A lone tryptophan sits among the many aspartates of the target site, a surface of loops and strands on a restriction endonuclease from Natronobacterium gregoryi. The binder is a 90-residue minibinder that meets it with its first and third helices. Every structure and outcome here is predicted by a model, and no binding has been measured.

Target sequence: MDDSIQSGEDFERWCSGVKPTALEEIVATIYREQGWSAHTTPPTNDGGVDVIFASDDSSSDIDALVQVKRYTGIYTTVDADALYKLQEAAKTHDPNRLIVVSTGQFGNPIETEAADTDDYVVELVRCRDLYDQITLEVVSLLTETYSSFPHRKNWWERSDYPNQ

Starting binder: HDYFAGYTKEEQILARLKKRRKNLLGRVEIAVAYVAENPKSSQEVKERAQKLYDELKNKPVETKEELLAFIVEKHDELRELRMAIKEEEQ

Modelled complex:
Amino acid sequence: MDDSIQSGEDFERWCSGVKPTALEEIVATIYREQGWSAHTTPPTNDGGVDVIFASDDSSSDIDALVQVKRYTGIYTTVDADALYKLQEAAKTHDPNRLIVVSTGQFGNPIETEAADTDDYVVELVRCRDLYDQITLEVVSLLTETYSSFPHRKNWWERSDYPNQ
Amino acid sequence: HDYFAGYTKEEQILARLKKRRKNLLGRVEIAVAYVAENPKSSQEVKERAQKLYDELKNKPVETKEELLAFIVEKHDELRELRMAIKEEEQ
Repeated sequence: MDDSIQSGEDFERWCSGVKPTALEEIVATIYREQGWSAHTTPPTNDGGVDVIFASDDSSSDIDALVQVKRYTGIYTTVDADALYKLQEAAKTHDPNRLIVVSTGQFGNPIETEAADTDDYVVELVRCRDLYDQITLEVVSLLTETYSSFPHRKNWWERSDYPNQ
Repeated sequence: HDYFAGYTKEEQILARLKKRRKNLLGRVEIAVAYVAENPKSSQEVKERAQKLYDELKNKPVETKEELLAFIVEKHDELRELRMAIKEEEQ
């Protein structure tokens, strides 16, 4: 058990240190705990969809398309391009929901694009928001399963890097 | 909205949403049949499945905004129902 995780912000910082593919698996696991048929996509599939919610285990229908954005800094602002890629994939799959899950924060460009989307429900979800939806047992399972390496965050946020 | 060199964007959206509603109704119908035959399913779960089916089948929804919200709401209800079914099977 990782005693350092006692809040949504702690969980988000932990998530920012895992490998991007591990974060995709973490996100899928959390959504499965909520009753979704959530699955990670193959690494060489389309580059804009990391997790899908299948309509059921035997159906080709897709209920949601999820992109997972792992940043090493939790203050990084998520690019609107993340949502554009989901909207493009949605033309093929016609889901109900487009979900962007991120260790970073959502800024006005992506929030505006989400508000302007009227044929899908768009959810912009921080990893700290997911923490409020899981038990300490699930947090323990995740922290026992995945390694987090937090010391690389903030290098690009300092004014003296790399243009000192 | 009246020009059909194909459909307008809004008409295309509405048509897709109506198809999604129909597909969701079929999935709920399967859940209703499943709980009806499941000896572990409580009366509460059986009634909830039927209510979800009846609402999804019958509620009039006229605009794309209302229809999208309705579909997502009913999809969330189906997810919660499936969790309750799974929980009772344990």

On binder helix 1, R16 and R20 face target D94 and D119, while R27 reaches target D63. Helix 3 runs from target D118, past V121 and R97, to W36. Substitutions always refer to the binder.

## Round 1: R16 and R20

R16->E with R20->I scores far below the starting design. R16 forms salt bridges with target D94 and D119; R20 pairs with D94, hydrogen-bonds to the backbone of P95 and D119, and rests against Y120. The variant has no reliable placement, plausibly because glutamate repels these aspartates and isoleucine's side chain cannot donate hydrogen bonds.

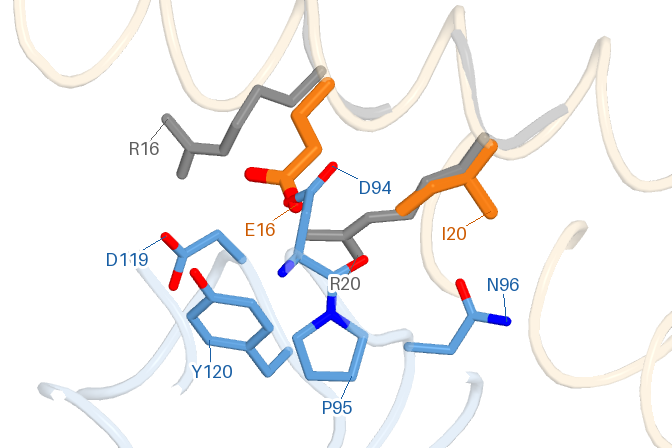
R16->E and R20->I overlaid on the earlier pose near target D94 and D119, with old side chains gray, new ones orange and target residues blue. These views use one predicted model apiece and draw its polar contacts as dashes; the text counts only contacts that most of the models share.

## Round 2: L68 and R79

L68->E and R79->G together are computed to be strongly unfavorable. On helix 3, L68 lies against target D119, Y120 and V121, while R79 covers G35 and W36 and hydrogen-bonds to the Q34 backbone. The model cannot settle on a pose. Added negative charge beside D119 and the loss of the arginine side chain are both likely costs.

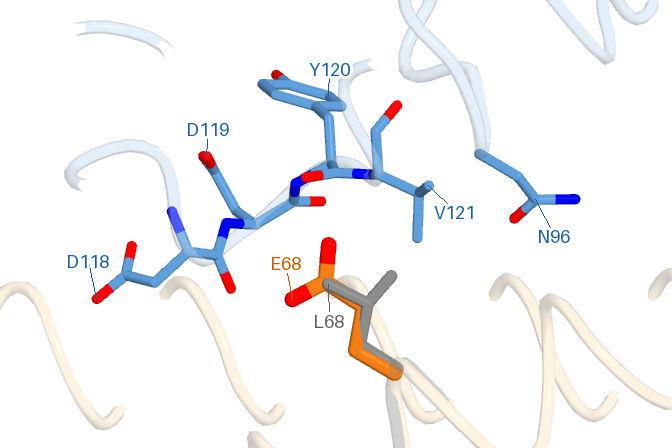
L68->E overlaid on the earlier pose beside target D119, Y120 and V121.

## Round 3: R20 and L68

The pair R20->G and L68->H underperforms the start in silico by a wide margin. Glycine removes the side chain that reaches target D94, and histidine brings a polar ring toward V121. Either could explain why the complex becomes uncertain.

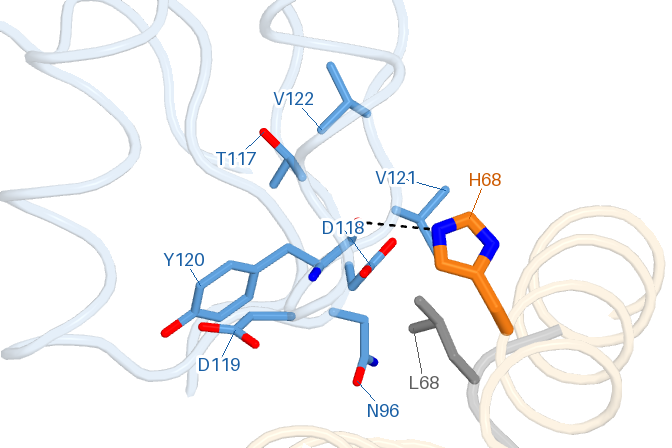
L68->H near target D119, Y120 and V121.

## Round 4: R27 and V72

R27->W with V72->I scores above the start and becomes the best design so far. Position 27 gives up its contact with target S55 and its salt bridge to D63, and the tryptophan leans on D61. On helix 3, the larger I72 keeps touching target V121 and adds N96, perhaps filling space that valine leaves open.

Nearby, binder H75 shifts its hydrogen bond from target D63 to D61 and leaves W36. Binder R82 gains a salt bridge to D61, although binder D76 now sits near the like-charged D63. Neither substitution can be credited alone.

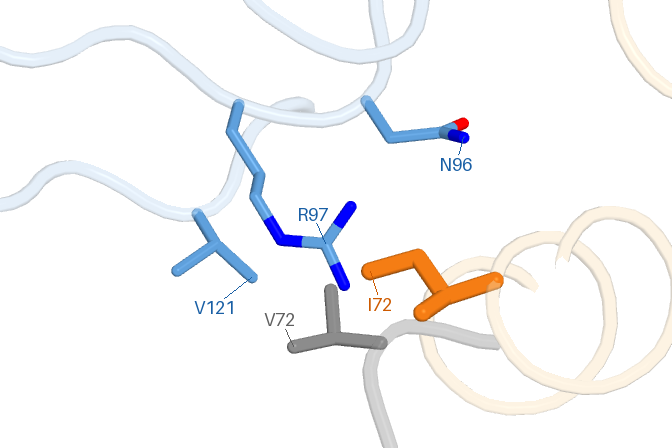
V72->I beside target N96, R97 and V121.

## Round 5: W27 and I71

W27->Y plus I71->L scores below the best design so far. Tyrosine spreads over target S55, D56, S59 and D61, hydrogen-bonding to S59 and D61, while position 71 only grazes N96 before and after. Binder R16 and R20 gain polar contacts around target D94, but H75 loses its bond to D61 and K64 its packing against D118. The contacts do not clearly explain the decline.

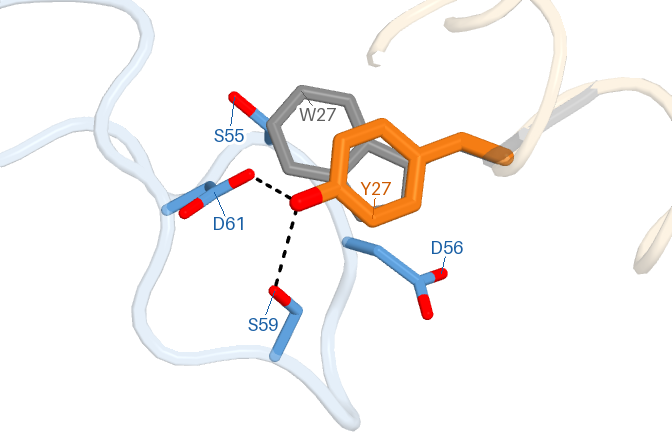
W27->Y near target S55, D56, S59 and D61, with the old binder overlaid on the new pose.

## Round 6: R20 and L68

R20->H combined with L68->Q is computed to be far less favorable than the round 4 design. Histidine is shorter than arginine and mostly neutral, so it probably cannot sustain the pairing with target D94. Glutamine makes the contact with Y120 more polar. No dependable pose emerges.

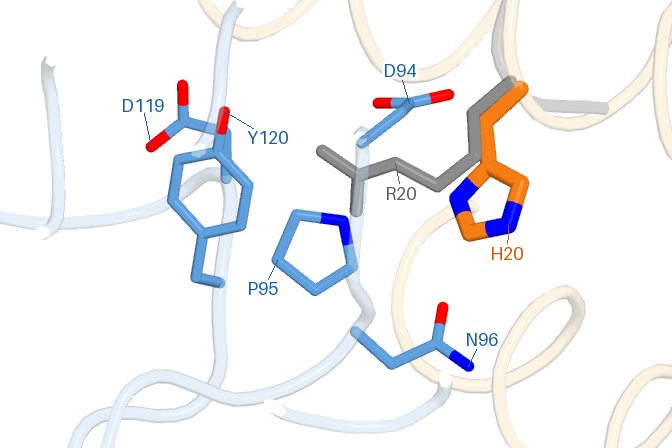
R20->H overlaid on the earlier pose near target D94, P95 and D119.

## Round 7: W27 and S41

W27->Y, now with S41->A, underperforms the round 4 design in silico. Loop position 41 has no consistent target contact in either form, so the tyrosine is the likelier cause. It makes the same contacts as in round 5, and binder H75 again loses its hydrogen bond to target D61, this time along with the one to N96. Tyrosine and histidine may compete for D61.

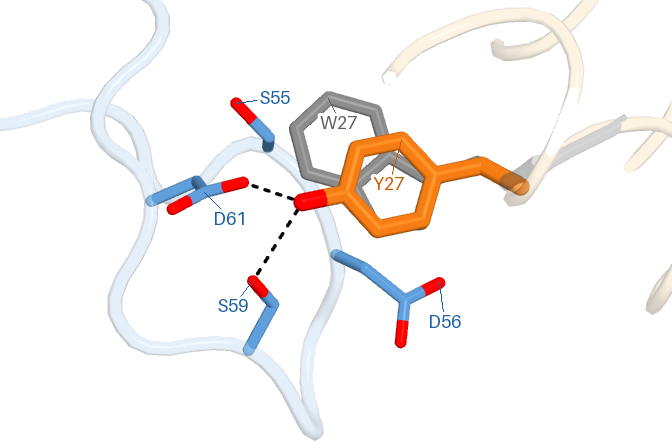
W27->Y beside target S59 and D61, with the old binder overlaid on the new pose.

## Round 8: R20 and D76

With R20->F and D76->E, the design scores far below the best so far. Phenylalanine might pack against target Y120, but it offers none of arginine's charge or hydrogen bonds. Glutamate retains the negative charge that sits near target D63. The binder's position is left unresolved.

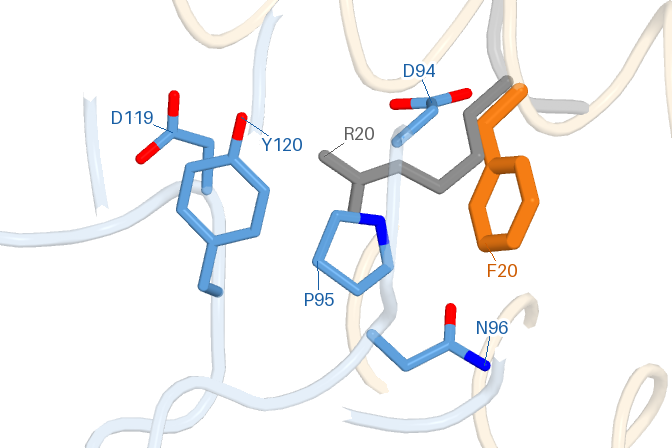
R20->F overlaid on the earlier pose near target D94, D119 and Y120.

## Round 9: L17 and R20

L17->I and R20->K prove strongly unfavorable in the computation. Lysine keeps the positive charge, yet no trustworthy pose remains. Arginine's broad, flat guanidinium group may be needed to reach target D94 and the backbone of P95 and D119 at once. However, L17 also touches D119, and a beta-branched replacement on helix 1 could contribute.

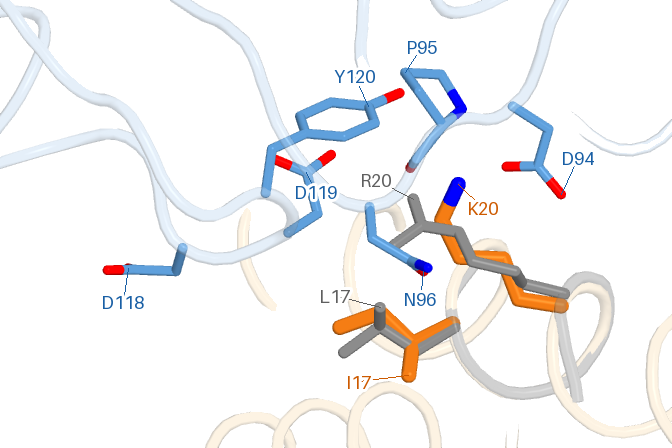
L17->I and R20->K overlaid on the earlier pose near target D94, D118 and D119.

## Round 10: R20 and K64

R20->H alongside K64->Y greatly underperforms the round 4 design in silico. K64, on helix 3, forms a salt bridge with target D118, so this pair strips positive charge from both helices where they face aspartates. That may be why the model cannot place the binder convincingly.

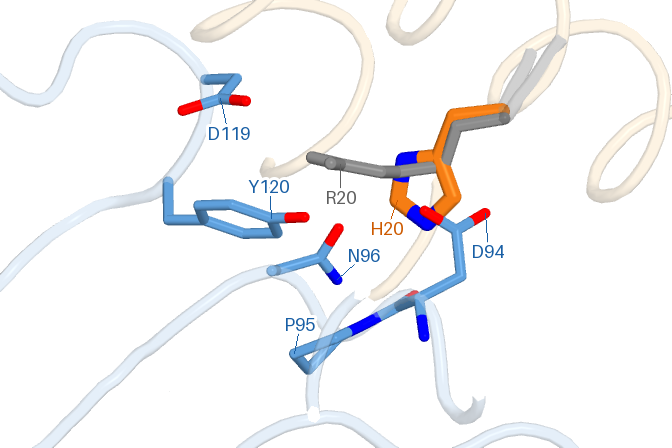
R20->H overlaid on the earlier pose beside target D94, N96 and Y120.

## Round 11: W27 and R82

The combination of W27->E and R82->F scores well below the best design so far, a large drop. Both original residues meet target D61, W27 by packing and R82 by a salt bridge. Adding an acid while removing a base probably makes this acidic loop repulsive, and the pose becomes unreliable.

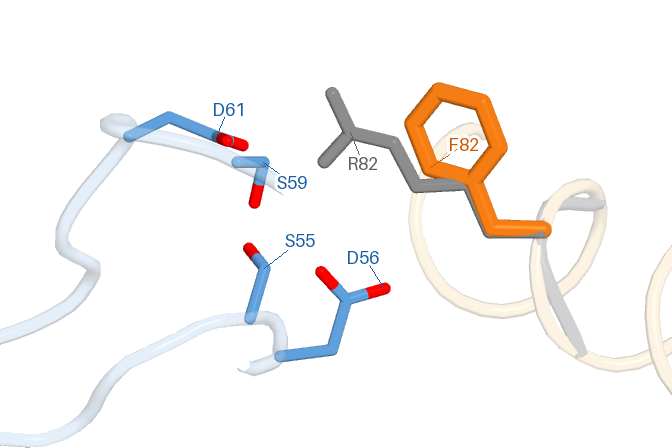
R82->F overlaid on the earlier pose near target S55, D56 and D61.

## Round 12: H75 and D76

H75->T with D76->Y is computed to be highly unfavorable. H75 hydrogen-bonds to target D61 and N96, which threonine may be too short to reach. Tyrosine removes the negative charge near target D63 but adds considerable bulk. With no credible pose, these effects cannot be separated.

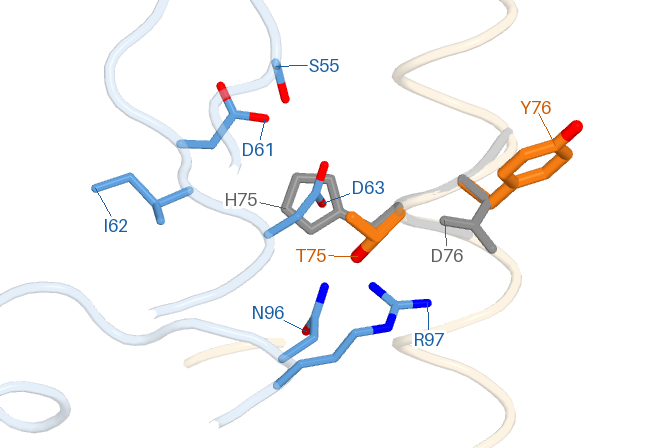
H75->T and D76->Y overlaid on the earlier pose near target D61, D63, N96 and R97.

## Round 13: I71 and H75

I71->L with H75->Q outperforms the round 4 design in silico by a large margin, and both substitutions carry forward. In place of histidine's bonds to target D61 and N96, Q75 hydrogen-bonds to D63 and R97 and packs against W36 and D63. Its amide both donates and accepts hydrogen bonds, which suits a spot between an acid and a base.

Binder D76 no longer crowds target D63, R20 gains a hydrogen bond to N96, and W27 trades D61 for S55. L71 still only brushes N96, so glutamine is the more plausible contributor, although it is not tested alone.

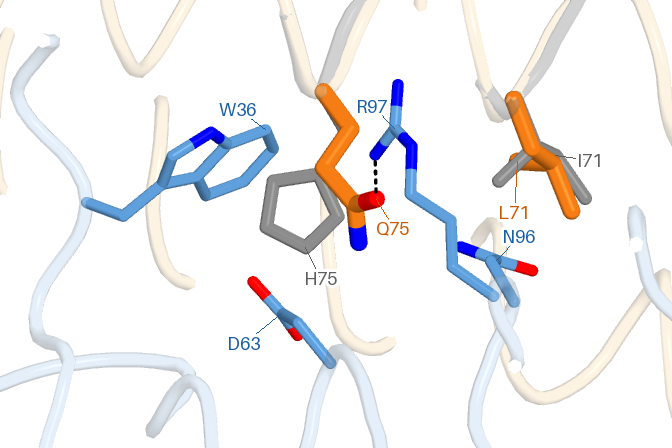
I71->L and H75->Q near target W36, D63, N96 and R97, with the old binder overlaid on the new pose.

## Round 14: N23 and W27

N23->R and W27->Y together score above the round 13 design, giving a new best so far. N23 has no lasting target contact, whereas R23 reaches from helix 1 to pack against target D61 and hydrogen-bond to the D94 backbone. Y27 keeps tryptophan's contacts with S55, D56 and S59, and adds hydrogen bonds to S59 and D61.

These are the tyrosine contacts seen in rounds 5 and 7, so context appears to matter. The gain could come from R23, or from Q75 leaving D61 available.

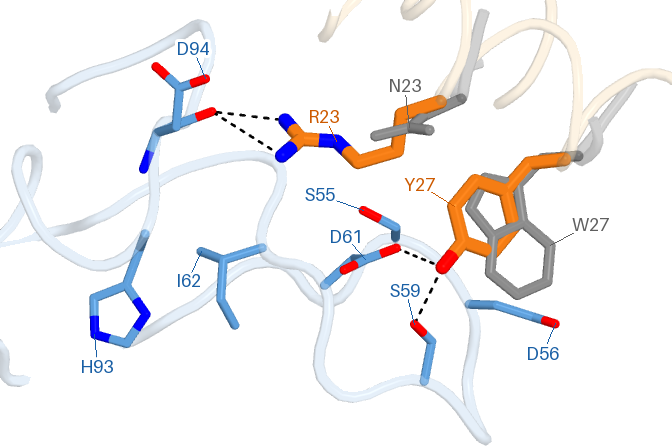
N23->R and W27->Y near target S59, D61 and D94.

## Round 15: L68 and I72

Substituting L68->Y and I72->L is computed to be very unfavorable relative to round 14. L68 and I72 both press on target V121, with I72 also meeting N96 and R97. The new residues remain largely hydrophobic, yet the pose is no longer well defined, suggesting that size and shape matter here.

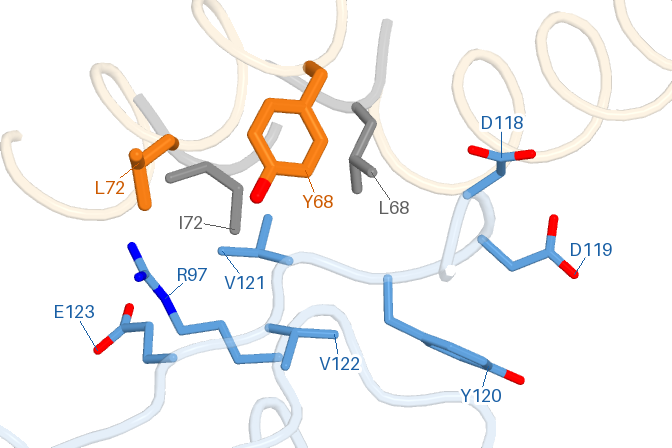
L68->Y and I72->L near target R97, Y120 and V121.

## Round 16: R20 and R82

R20->G with R82->N scores far below the round 14 design. Glycine erases R20's network around target D94. Asparagine cannot keep R82's salt bridge to target D56 and may fall short of the S55 backbone. The model finds no convincing arrangement.

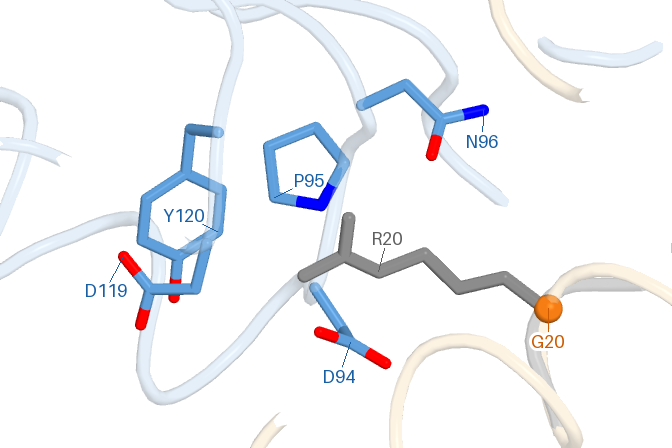
R20->G overlaid on the earlier pose near target D94, P95, N96 and D119.

## What the target wants

The round 14 design is the best overall. It carries N23->R, R27->Y, I71->L, V72->I and H75->Q, scores far above the start, and has a confidently predicted interface.

Final binder: HDYFAGYTKEEQILARLKKRRKRLLGYVEIAVAYVAENPKSSQEVKERAQKLYDELKNKPVETKEELLAFLIEKQDELRELRMAIKEEEQ

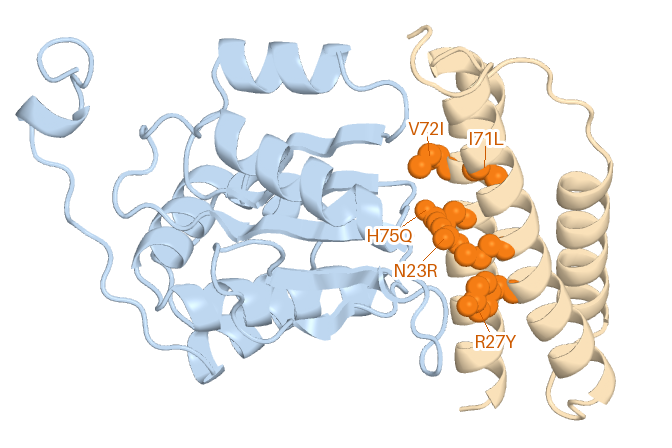
The final complex, with the target pale blue, the binder pale orange and side chains that differ from the start as orange spheres.

The predictions favor positive side chains facing the target's aspartates: binder R16 at D119, R20 at D94, K64 at D118 and R82 at D56. The case for R20 is strongest, since every variant replacing it scores far lower, though each carries another substitution.

They also favor aliphatic L68 and I72 over target V121, and glutamine at binder position 75 linking D63 and R97 beside W36. Binder D76 pairs with target R97, while R79 and M83 cover Q34 and G35. Tyrosine at binder position 27 is favored only in the design that also has R23 and Q75.

The changes to avoid, judging from paired substitutions, are new acids facing the aspartate-rich loops, removal of the interface arginines, and polar or bulky replacements for L68.